# Side-chain replacements in a nanobody against epoxyqueuosine reductase

An exposed isoleucine, a hydrophobic knob among charged helical side chains, marked the chosen site on epoxyqueuosine reductase from Eubacteriales. All structures and effects on binding described here were computed, and are best taken as plausible estimates rather than measurements.

Target sequence, possibly a single domain: MDDIMKDAYKIADRYEVILKGNIKINGDVNCLVFAHYCEDTLFYKHLFKVSKDILKVNRKSKNNLKEIKELIKISGYKKVWTKGVFSVYGDLRPLAVEAKLGTWGNNGIIENEEYGSNFLISAIFYK

Starting nanobody: QVQLVESGGGLVQAGGTLKLSCAASGSIFSLLTMAWYRQAPGKQRELVASITLSGITRYADSVKGRFTISKDNAENTLYLRMNSLKPEDTAVYYCKAFKTGGGIDYDYWGQGTQVTVSS

Backbone model:
Amino acid sequence: MDDIMKDAYKIADRYEVILKGNIKINGDVNCLVFAHYCEDTLFYKHLFKVSKDILKVNRKSKNNLKEIKELIKISGYKKVWTKGVFSVYGDLRPLAVEAKLGTWGNNGIIENEEYGSNFLISAIFYK
Amino acid sequence: QVQLVESGGGLVQAGGTLKLSCAASGSIFSLLTMAWYRQAPGKQRELVASITLSGITRYADSVKGRFTISKDNAENTLYLRMNSLKPEDTAVYYCKAFKTGGGIDYDYWGQGTQVTVSS
Repeated sequence: MDDIMKDAYKIADRYEVILKGNIKINGDVNCLVFAHYCEDTLFYKHLFKVSKDILKVNRKSKNNLKEIKELIKISGYKKVWTKGVFSVYGDLRPLAVEAKLGTWGNNGIIENEEYGSNFLISAIFYK
Repeated sequence: QVQLVESGGGLVQAGGTLKLSCAASGSIFSLLTMAWYRQAPGKQRELVASITLSGITRYADSVKGRFTISKDNAENTLYLRMNSLKPEDTAVYYCKAFKTGGGIDYDYWGQGTQVTVSS
């Protein structure tokens, strides 16, 4: 495991990440995938409002990704980008499966043996 | 704007100890990722140690076990404690602060403090 990935995982633990993994994309992009626990993962459960659980998770996830991005940049990487828990244009589910955070369940939901489907996914990419 | 002022450099015998300080101005000190760099004559500036806003530290292999980076958020000061100094540690040492936000990166550098380690 890369030393920077070990330090990124320490940051993730401080922001209450419950699942984390890494993959290499196309041989040159490092990708770290994170999951935060979220009891209610439905974005529009109550009359087109995002649940308080999702908003709290989003805040923790953004802080996690920001600090890890700063770690990676100060360590000398020039290209770093993130995808948060509201990333509708990028599908993080295949990355989470490849990074071994969970497996495909019914209807394309990602499931983990310990947490079921009660988590939201985010990622950071660097090269 | 963040302004950084290093102090604590000087001449020291091999095996000795120095403590560098970097006083930072600005109300966001506790939100900064910070680092020490050094540049020896004829060499490129290199990362020595870094500390993230939540306190995660990293060290260059050449200084692991000898140097310790720390932050004092109450005093707005970054420190580098250097033990077991070697002649190859001779360099100008620079304090750096890093901030990202709104898609823009901001680097803040100090002016540097000279450390000279004699045999």

Residues are numbered sequentially along each chain, without an antibody scheme. In the starting model, the knob, target Ile74, lay against nanobody Thr33, Ala35 and Ser50. The nanobody's second binding loop, CDR2, reached target Asp7, Arg14 and Glu67, while CDR3 met target Glu70 and Lys73. Every replacement was made in the template, meaning the best nanobody so far.

1. The first variant had valine in place of Ser54, asparagine in place of Arg58 and threonine in place of Asp105. Ser54 had hydrogen-bonded to target Arg14 and Glu67, while Arg58 and Asp105 had formed salt bridges with target Asp7 and Lys73, respectively. The variant was far inferior by the score and was dropped. It could not be placed reliably on the target, perhaps because three polar attachments were disturbed at once.

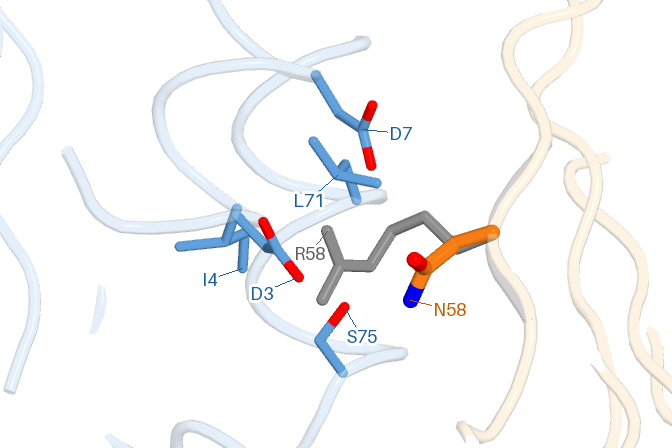
Asparagine in place of Arg58, overlaid on the template's pose near target Asp3 and Asp7, with the old side chain gray, the new one orange and target residues blue. Each close-up shows one of several predicted models, with close polar atoms joined by dashes; the discussion ignores those that don't recur across predictions.

2. Histidine was put in place of Arg58, leucine in place of Phe98 and glutamine in place of Thr100. Besides its salt bridge, Arg58 had contacted target Asp3, Ile4 and Leu71; Phe98 had rested on target Glu70 and Lys73, and Thr100 on target Lys66 and Glu70. The modelled interaction got stronger, and this became the template. His58 kept arginine's neighbours, exchanging the salt bridge for a hydrogen bond to target Asp7. Leu98 retained both contacts, Gln100 lay against target Glu70, and nanobody Leu47 now met target Ser75. More compact side chains at 58 and 98 may have eased the fit, although no replacement was tested alone.

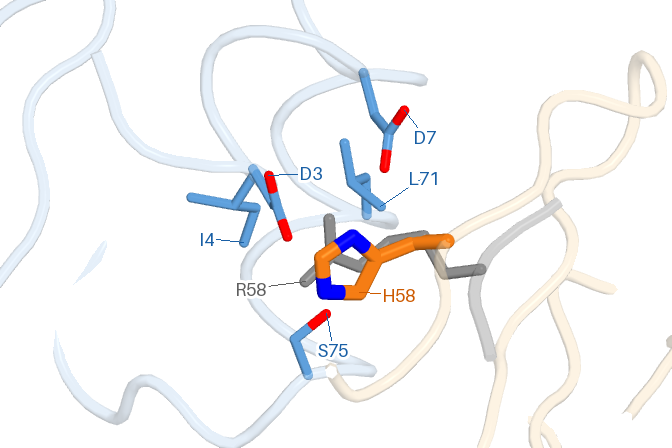
Histidine in place of Arg58, near target Asp3, Ile4, Asp7 and Leu71.

3. Next came valine in place of Leu53, tyrosine in place of Thr57 and glutamate in place of Leu98. Leu53 had grazed target Glu67 and Glu70, Thr57 had grazed target Asp7, and Leu98 had rested on target Glu70 and Lys73. The combination was expected to reduce affinity sharply. No dependable complex emerged; repulsion between the new glutamate and target Glu70 was one possible cause.

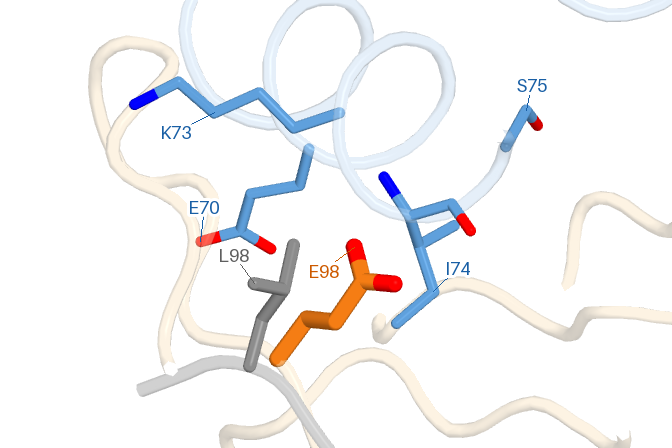
Glutamate in place of Leu98, overlaid on the template's pose near target Glu70 and Lys73.

4. This variant carried valine in place of Thr52, arginine in place of Ser54 and serine in place of Leu98. Thr52 and Ser54 had both hydrogen-bonded to target Glu67, and Leu98 had adjoined target Glu70 and Lys73. A much weaker binder was predicted, with its position unresolved. Arginine may have been too long for serine's niche and repelled by target Arg14.

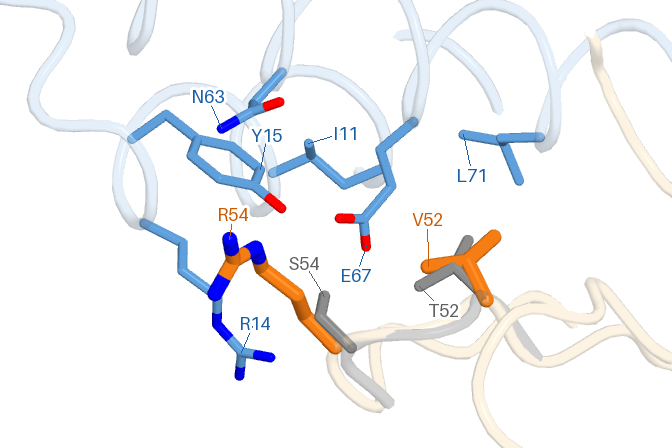
Valine in place of Thr52 and arginine in place of Ser54, overlaid on the template's pose near target Arg14 and Glu67.

5. Tyrosine was tried in place of His58, with histidine in place of Asp105. His58 had hydrogen-bonded to target Asp7, and Asp105 had paired with target Lys73. The modelled interaction became far weaker. The new contacts were uncertain, but a bulkier ring and the loss of a negative charge could each have contributed.

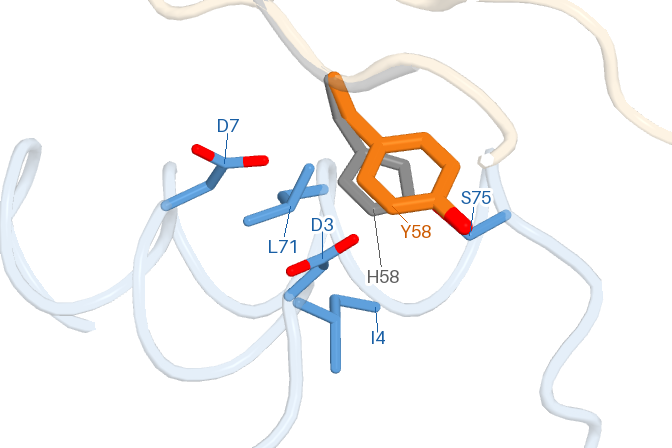
Tyrosine in place of His58, overlaid on the template's pose near target Ile4, Asp7 and Leu71.

6. The replacements were isoleucine in place of Thr52, arginine in place of Lys96 and tyrosine in place of Leu98. On the target, the first position had touched Glu67 and Leu71, the second Ile74, and the third Glu70 and Lys73. By the score, the result was greatly inferior. All three side chains grew, so crowding was plausible, though no trustworthy structure showed it.

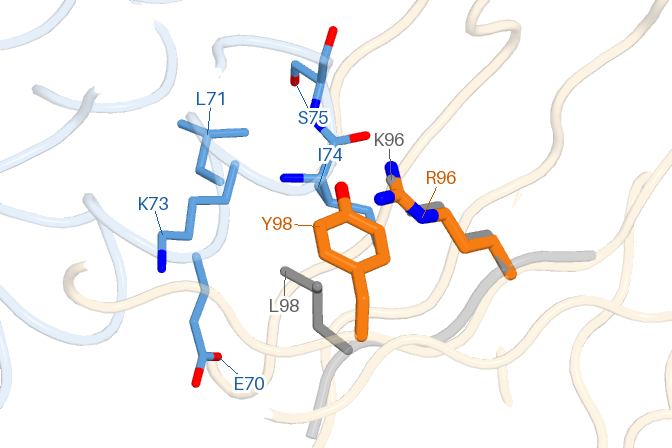
Tyrosine in place of Leu98 and arginine in place of Lys96, overlaid on the template's pose near target Glu70, Lys73 and Ile74.

7. Lysine in place of Ser50 accompanied isoleucine in place of Thr52 and alanine in place of Thr57. Ser50 had skimmed target Leu71, Ile74 and Ser75, Thr52 had bonded to target Glu67, and Thr57 had brushed target Asp7. A large reduction in affinity was expected. The binding geometry remained unsettled, possibly because a long, charged lysine was costly to bury beside hydrophobic residues.

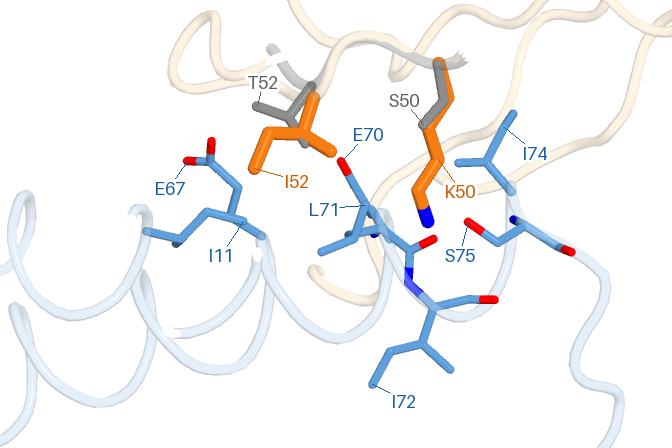
Isoleucine in place of Thr52 and lysine in place of Ser50, overlaid on the template's pose near target Glu67, Leu71 and Ile74.

8. CDR2 received serine in place of Thr52, asparagine in place of Ser54 and valine in place of Ile56. The first two positions had bonded to target Glu67, while Ile56 had nestled against target Lys10, Ile11 and Arg14. The variant was expected to be a far weaker binder and had no clear placement. Even conservative changes may have spoiled a close fit, by lengthening residue 54 and shortening residue 56.

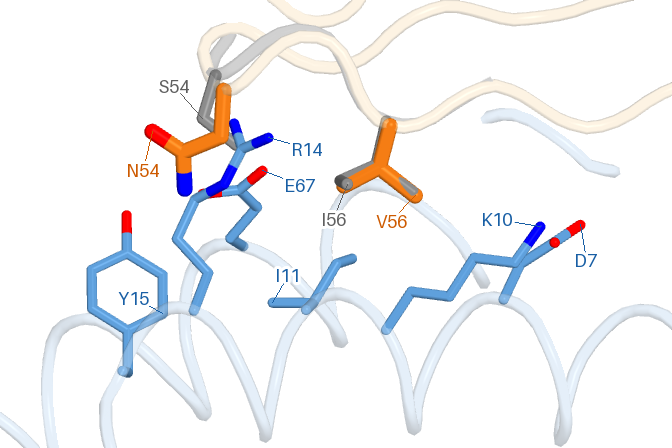
Valine in place of Ile56 and asparagine in place of Ser54, overlaid on the template's pose near target Ile11, Arg14 and Glu67.

9. CDR3 received asparagine in place of Gln100 and glutamine in place of Asp105. Gln100 had leaned on target Glu70, and Asp105 had paired with target Lys73. The modelled interaction weakened greatly, leaving no reliable contacts to inspect. Neutral glutamine cannot form a salt bridge, a plausible cause, although the shorter reach at 100 could also have mattered.

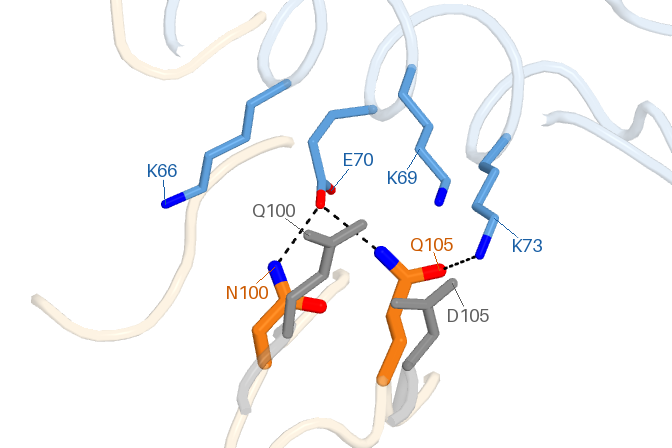
Asparagine in place of Gln100 and glutamine in place of Asp105, near target Glu70 and Lys73.

10. Serine stood in place of Thr33, aspartate in place of Ser50 and arginine in place of Ser54. Thr33 had hydrogen-bonded to target Glu70 and touched target Ile74, which Ser50 also bordered; Ser54 had linked target Arg14 and Glu67. This set proved far inferior by the score. Its arrangement was uncertain, but both new charges occupied positions that probably suited small, neutral residues.

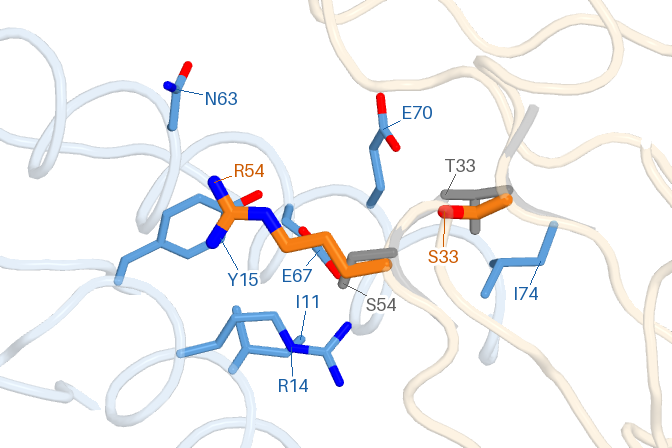
Arginine in place of Ser54 and serine in place of Thr33, overlaid on the template's pose near target Arg14, Glu67 and Glu70.

11. Arginine was introduced in place of Ser50, valine in place of Gly55 and leucine in place of Ile56. Ser50 had skimmed the target's Ile74 patch, Gly55 had brushed target Arg14, and Ile56 had covered target Lys10, Ile11 and Arg14. Predicted affinity fell steeply, and no convincing complex formed. Arginine may have lacked room, or the loop may have needed glycine's backbone freedom.

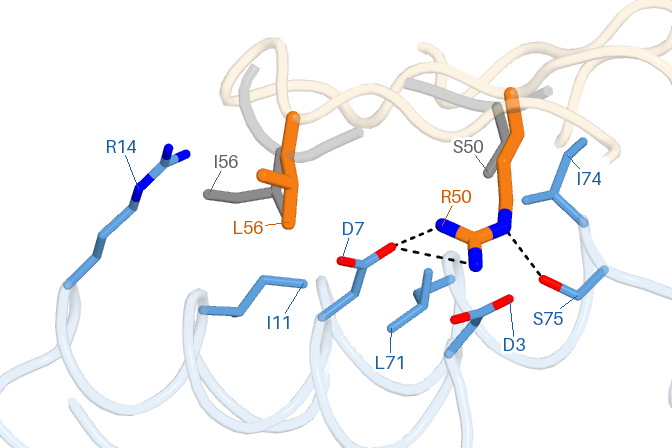
Leucine in place of Ile56 and arginine in place of Ser50, near target Ile11, Arg14, Leu71 and Ile74.

12. Leucine in place of Ile56 was combined with arginine in place of Leu98 and serine in place of Asp105. Ile56 had sat against target Ile11 and its neighbours, and the other two had contacted target Lys73. The expected result was a much weaker binder. No placement was dependable, but adding a positive charge while removing a negative one may have repelled that lysine.

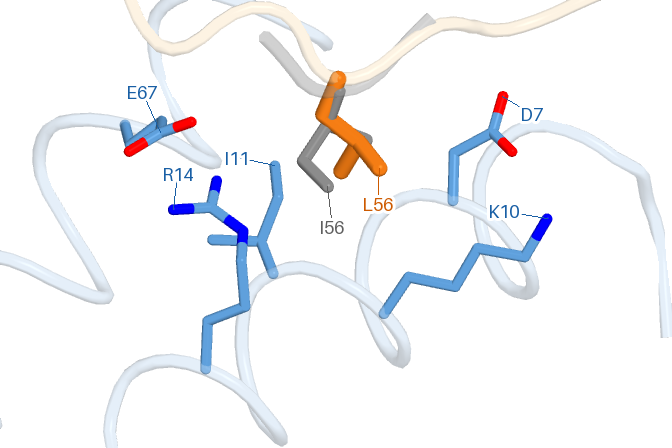
Leucine in place of Ile56, near target Lys10, Ile11 and Arg14.

13. The template, still variant 2, received glycine in place of Ser50 and lysine in place of Leu53. Both had made only glancing contacts, Ser50 around target Ile74 and Leu53 with target Glu67 and Glu70. The pair was expected to enhance affinity and was carried forward. Gly50 made no persistent contact, while Lys53 lay against target Glu67, though close to the like charge of target Lys66. Lysine may have suited this largely acidic patch better than leucine, but the contacts did not fully explain the gain.

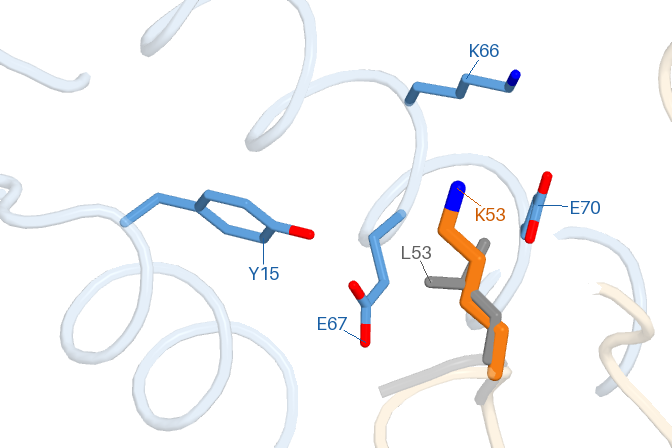
Lysine in place of Leu53, near target Lys66, Glu67 and Glu70.

14. Methionine went in place of Ser54 and tryptophan in place of Thr57. The serine had bonded to target Arg14 and Glu67, whereas the threonine had scarcely reached target Asp7. The modelled interaction got much weaker, with no well-defined geometry. Methionine's lack of a hydroxyl and the bulk of both newcomers were likely liabilities.

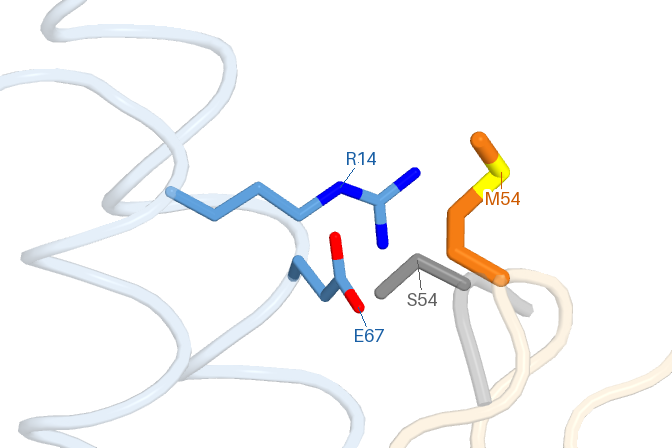
Methionine in place of Ser54, near target Arg14 and Glu67.

15. Serine in place of Thr33 was paired with isoleucine in place of Thr52. The threonines had hydrogen-bonded to target Glu70 and Glu67, respectively. The variant was about level by the score, and the template was retained. Ser33 kept its bond; Ile52 made none but fitted against target Glu67, Glu70 and Leu71, and nanobody Lys53 gained a salt bridge to target Glu70. Gains may have offset losses, suggesting that isoleucine alone did not explain variants 6 and 7.

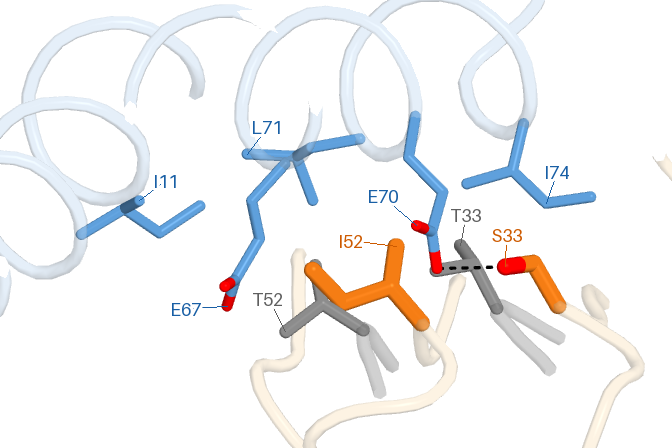
Isoleucine in place of Thr52 and serine in place of Thr33, near target Glu67, Glu70, Leu71 and Ile74.

16. Glutamate was set in place of Thr33 and tyrosine in place of Ile56. Thr33 had bonded to target Glu70, and Ile56 had contacted target Asp7, Lys10, Ile11 and Arg14. These replacements were expected to reduce affinity severely. Without a reliable structure, repulsion from target Glu70 and crowding by the aromatic ring remained conjectures.

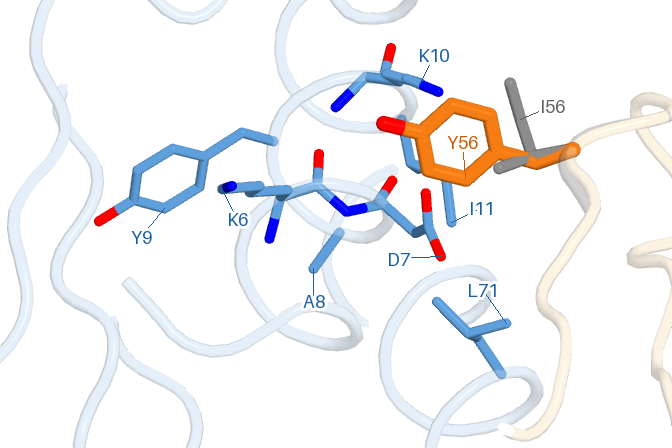
Tyrosine in place of Ile56, overlaid on the template's pose near target Asp7, Lys10 and Ile11.

17. This variant had serine in place of Thr33, arginine in place of Ser54 and serine in place of Gln100. Thr33 and Gln100 had contacted target Glu70, and Ser54 had bonded to target Arg14 and Glu67. It came out far inferior by the score. Arg54 rested on target Glu67 without those hydrogen bonds, Ser33 only grazed the target, and Ser100 had no lasting contact. These losses apparently outweighed a new salt bridge from nanobody Lys53 to target Glu70.

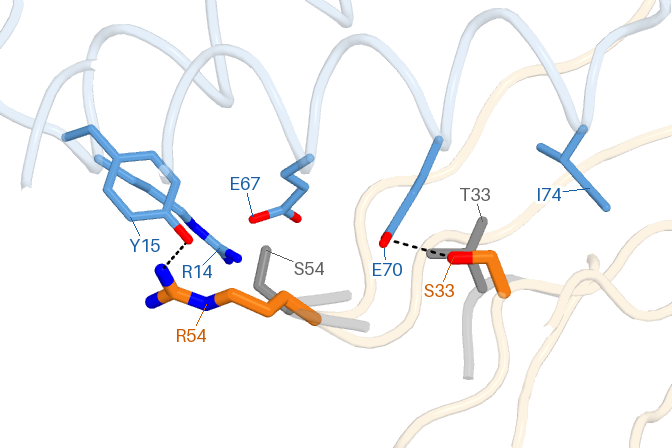
Arginine in place of Ser54 and serine in place of Thr33, near target Arg14, Glu67, Glu70 and Ile74.

18. Glycine was put in place of Thr33, serine in place of Gly50 and glutamine in place of Lys53. Thr33 had bonded to target Glu70, Gly50 had lacked a regular partner, and Lys53 had touched target Glu67 near target Lys66. The modelled interaction got stronger, making this the template. Gln53 hydrogen-bonded to target Glu70 through both backbone and side chain, and Ser50 bonded to target Ser75. Gly33 made only faint contact, and nanobody Asp105 lost its packing against target Lys73 but kept the salt bridge. The new bonds and relief of charge repulsion probably outweighed these losses.

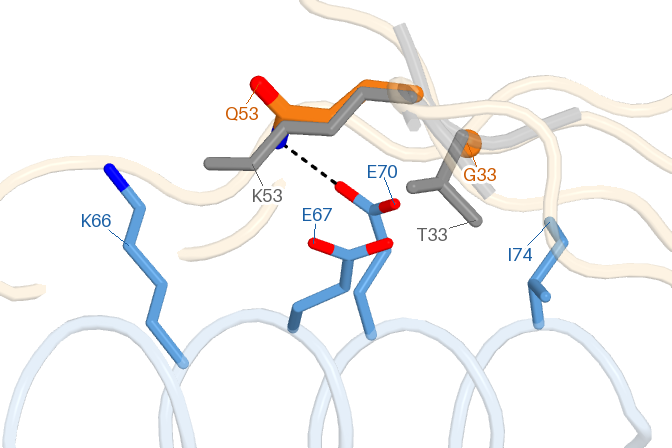
Glutamine in place of Lys53 and glycine in place of Thr33, near target Lys66, Glu67 and Glu70.

Variant 18 was the best design overall and was expected to be a far stronger binder than the starting nanobody. It differed by Gly33, Gln53, His58, Leu98 and Gln100, with position 50 back at serine.

Final nanobody: QVQLVESGGGLVQAGGTLKLSCAASGSIFSLLGMAWYRQAPGKQRELVASITQSGITHYADSVKGRFTISKDNAENTLYLRMNSLKPEDTAVYYCKALKQGGGIDYDYWGQGTQVTVSS

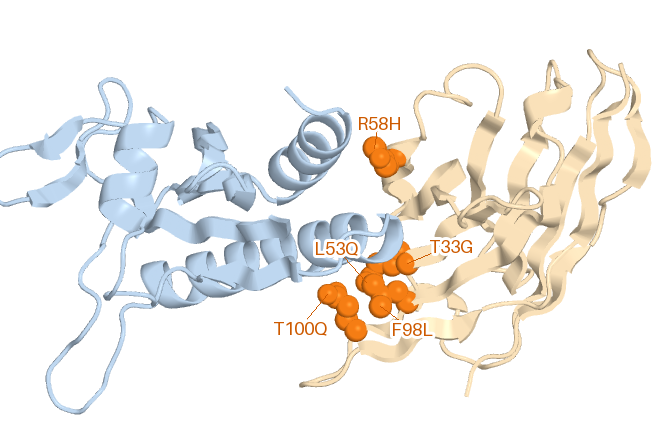
The whole final complex, with the target pale blue, the nanobody pale orange and side chains that differ from the start as orange spheres.

The predictions favored a binder that enclosed target Ile74 with Ala35, Lys96 and Leu98 and bonded to its backbone through Tyr37. In CDR2, they favored a small hydroxyl residue at 54 between target Arg14 and Glu67, isoleucine at 56 against target Ile11, histidine at 58 beside target Asp7, and a neutral hydrogen-bond donor at 53 for target Glu70. In CDR3, glutamine at 100 reached target Lys66 and Glu70, and an acid at 105 paired with target Lys73. Nanobody position 33 accepted several small residues, and position 52 accepted isoleucine in one combination.

The predictions disfavored every variant that replaced nanobody Ser54, Ile56 or Asp105, put a charge at 33, 50 or 98, or put serine or tyrosine at 98. Because replacements always came in groups, these preferences remained inferences about individual positions.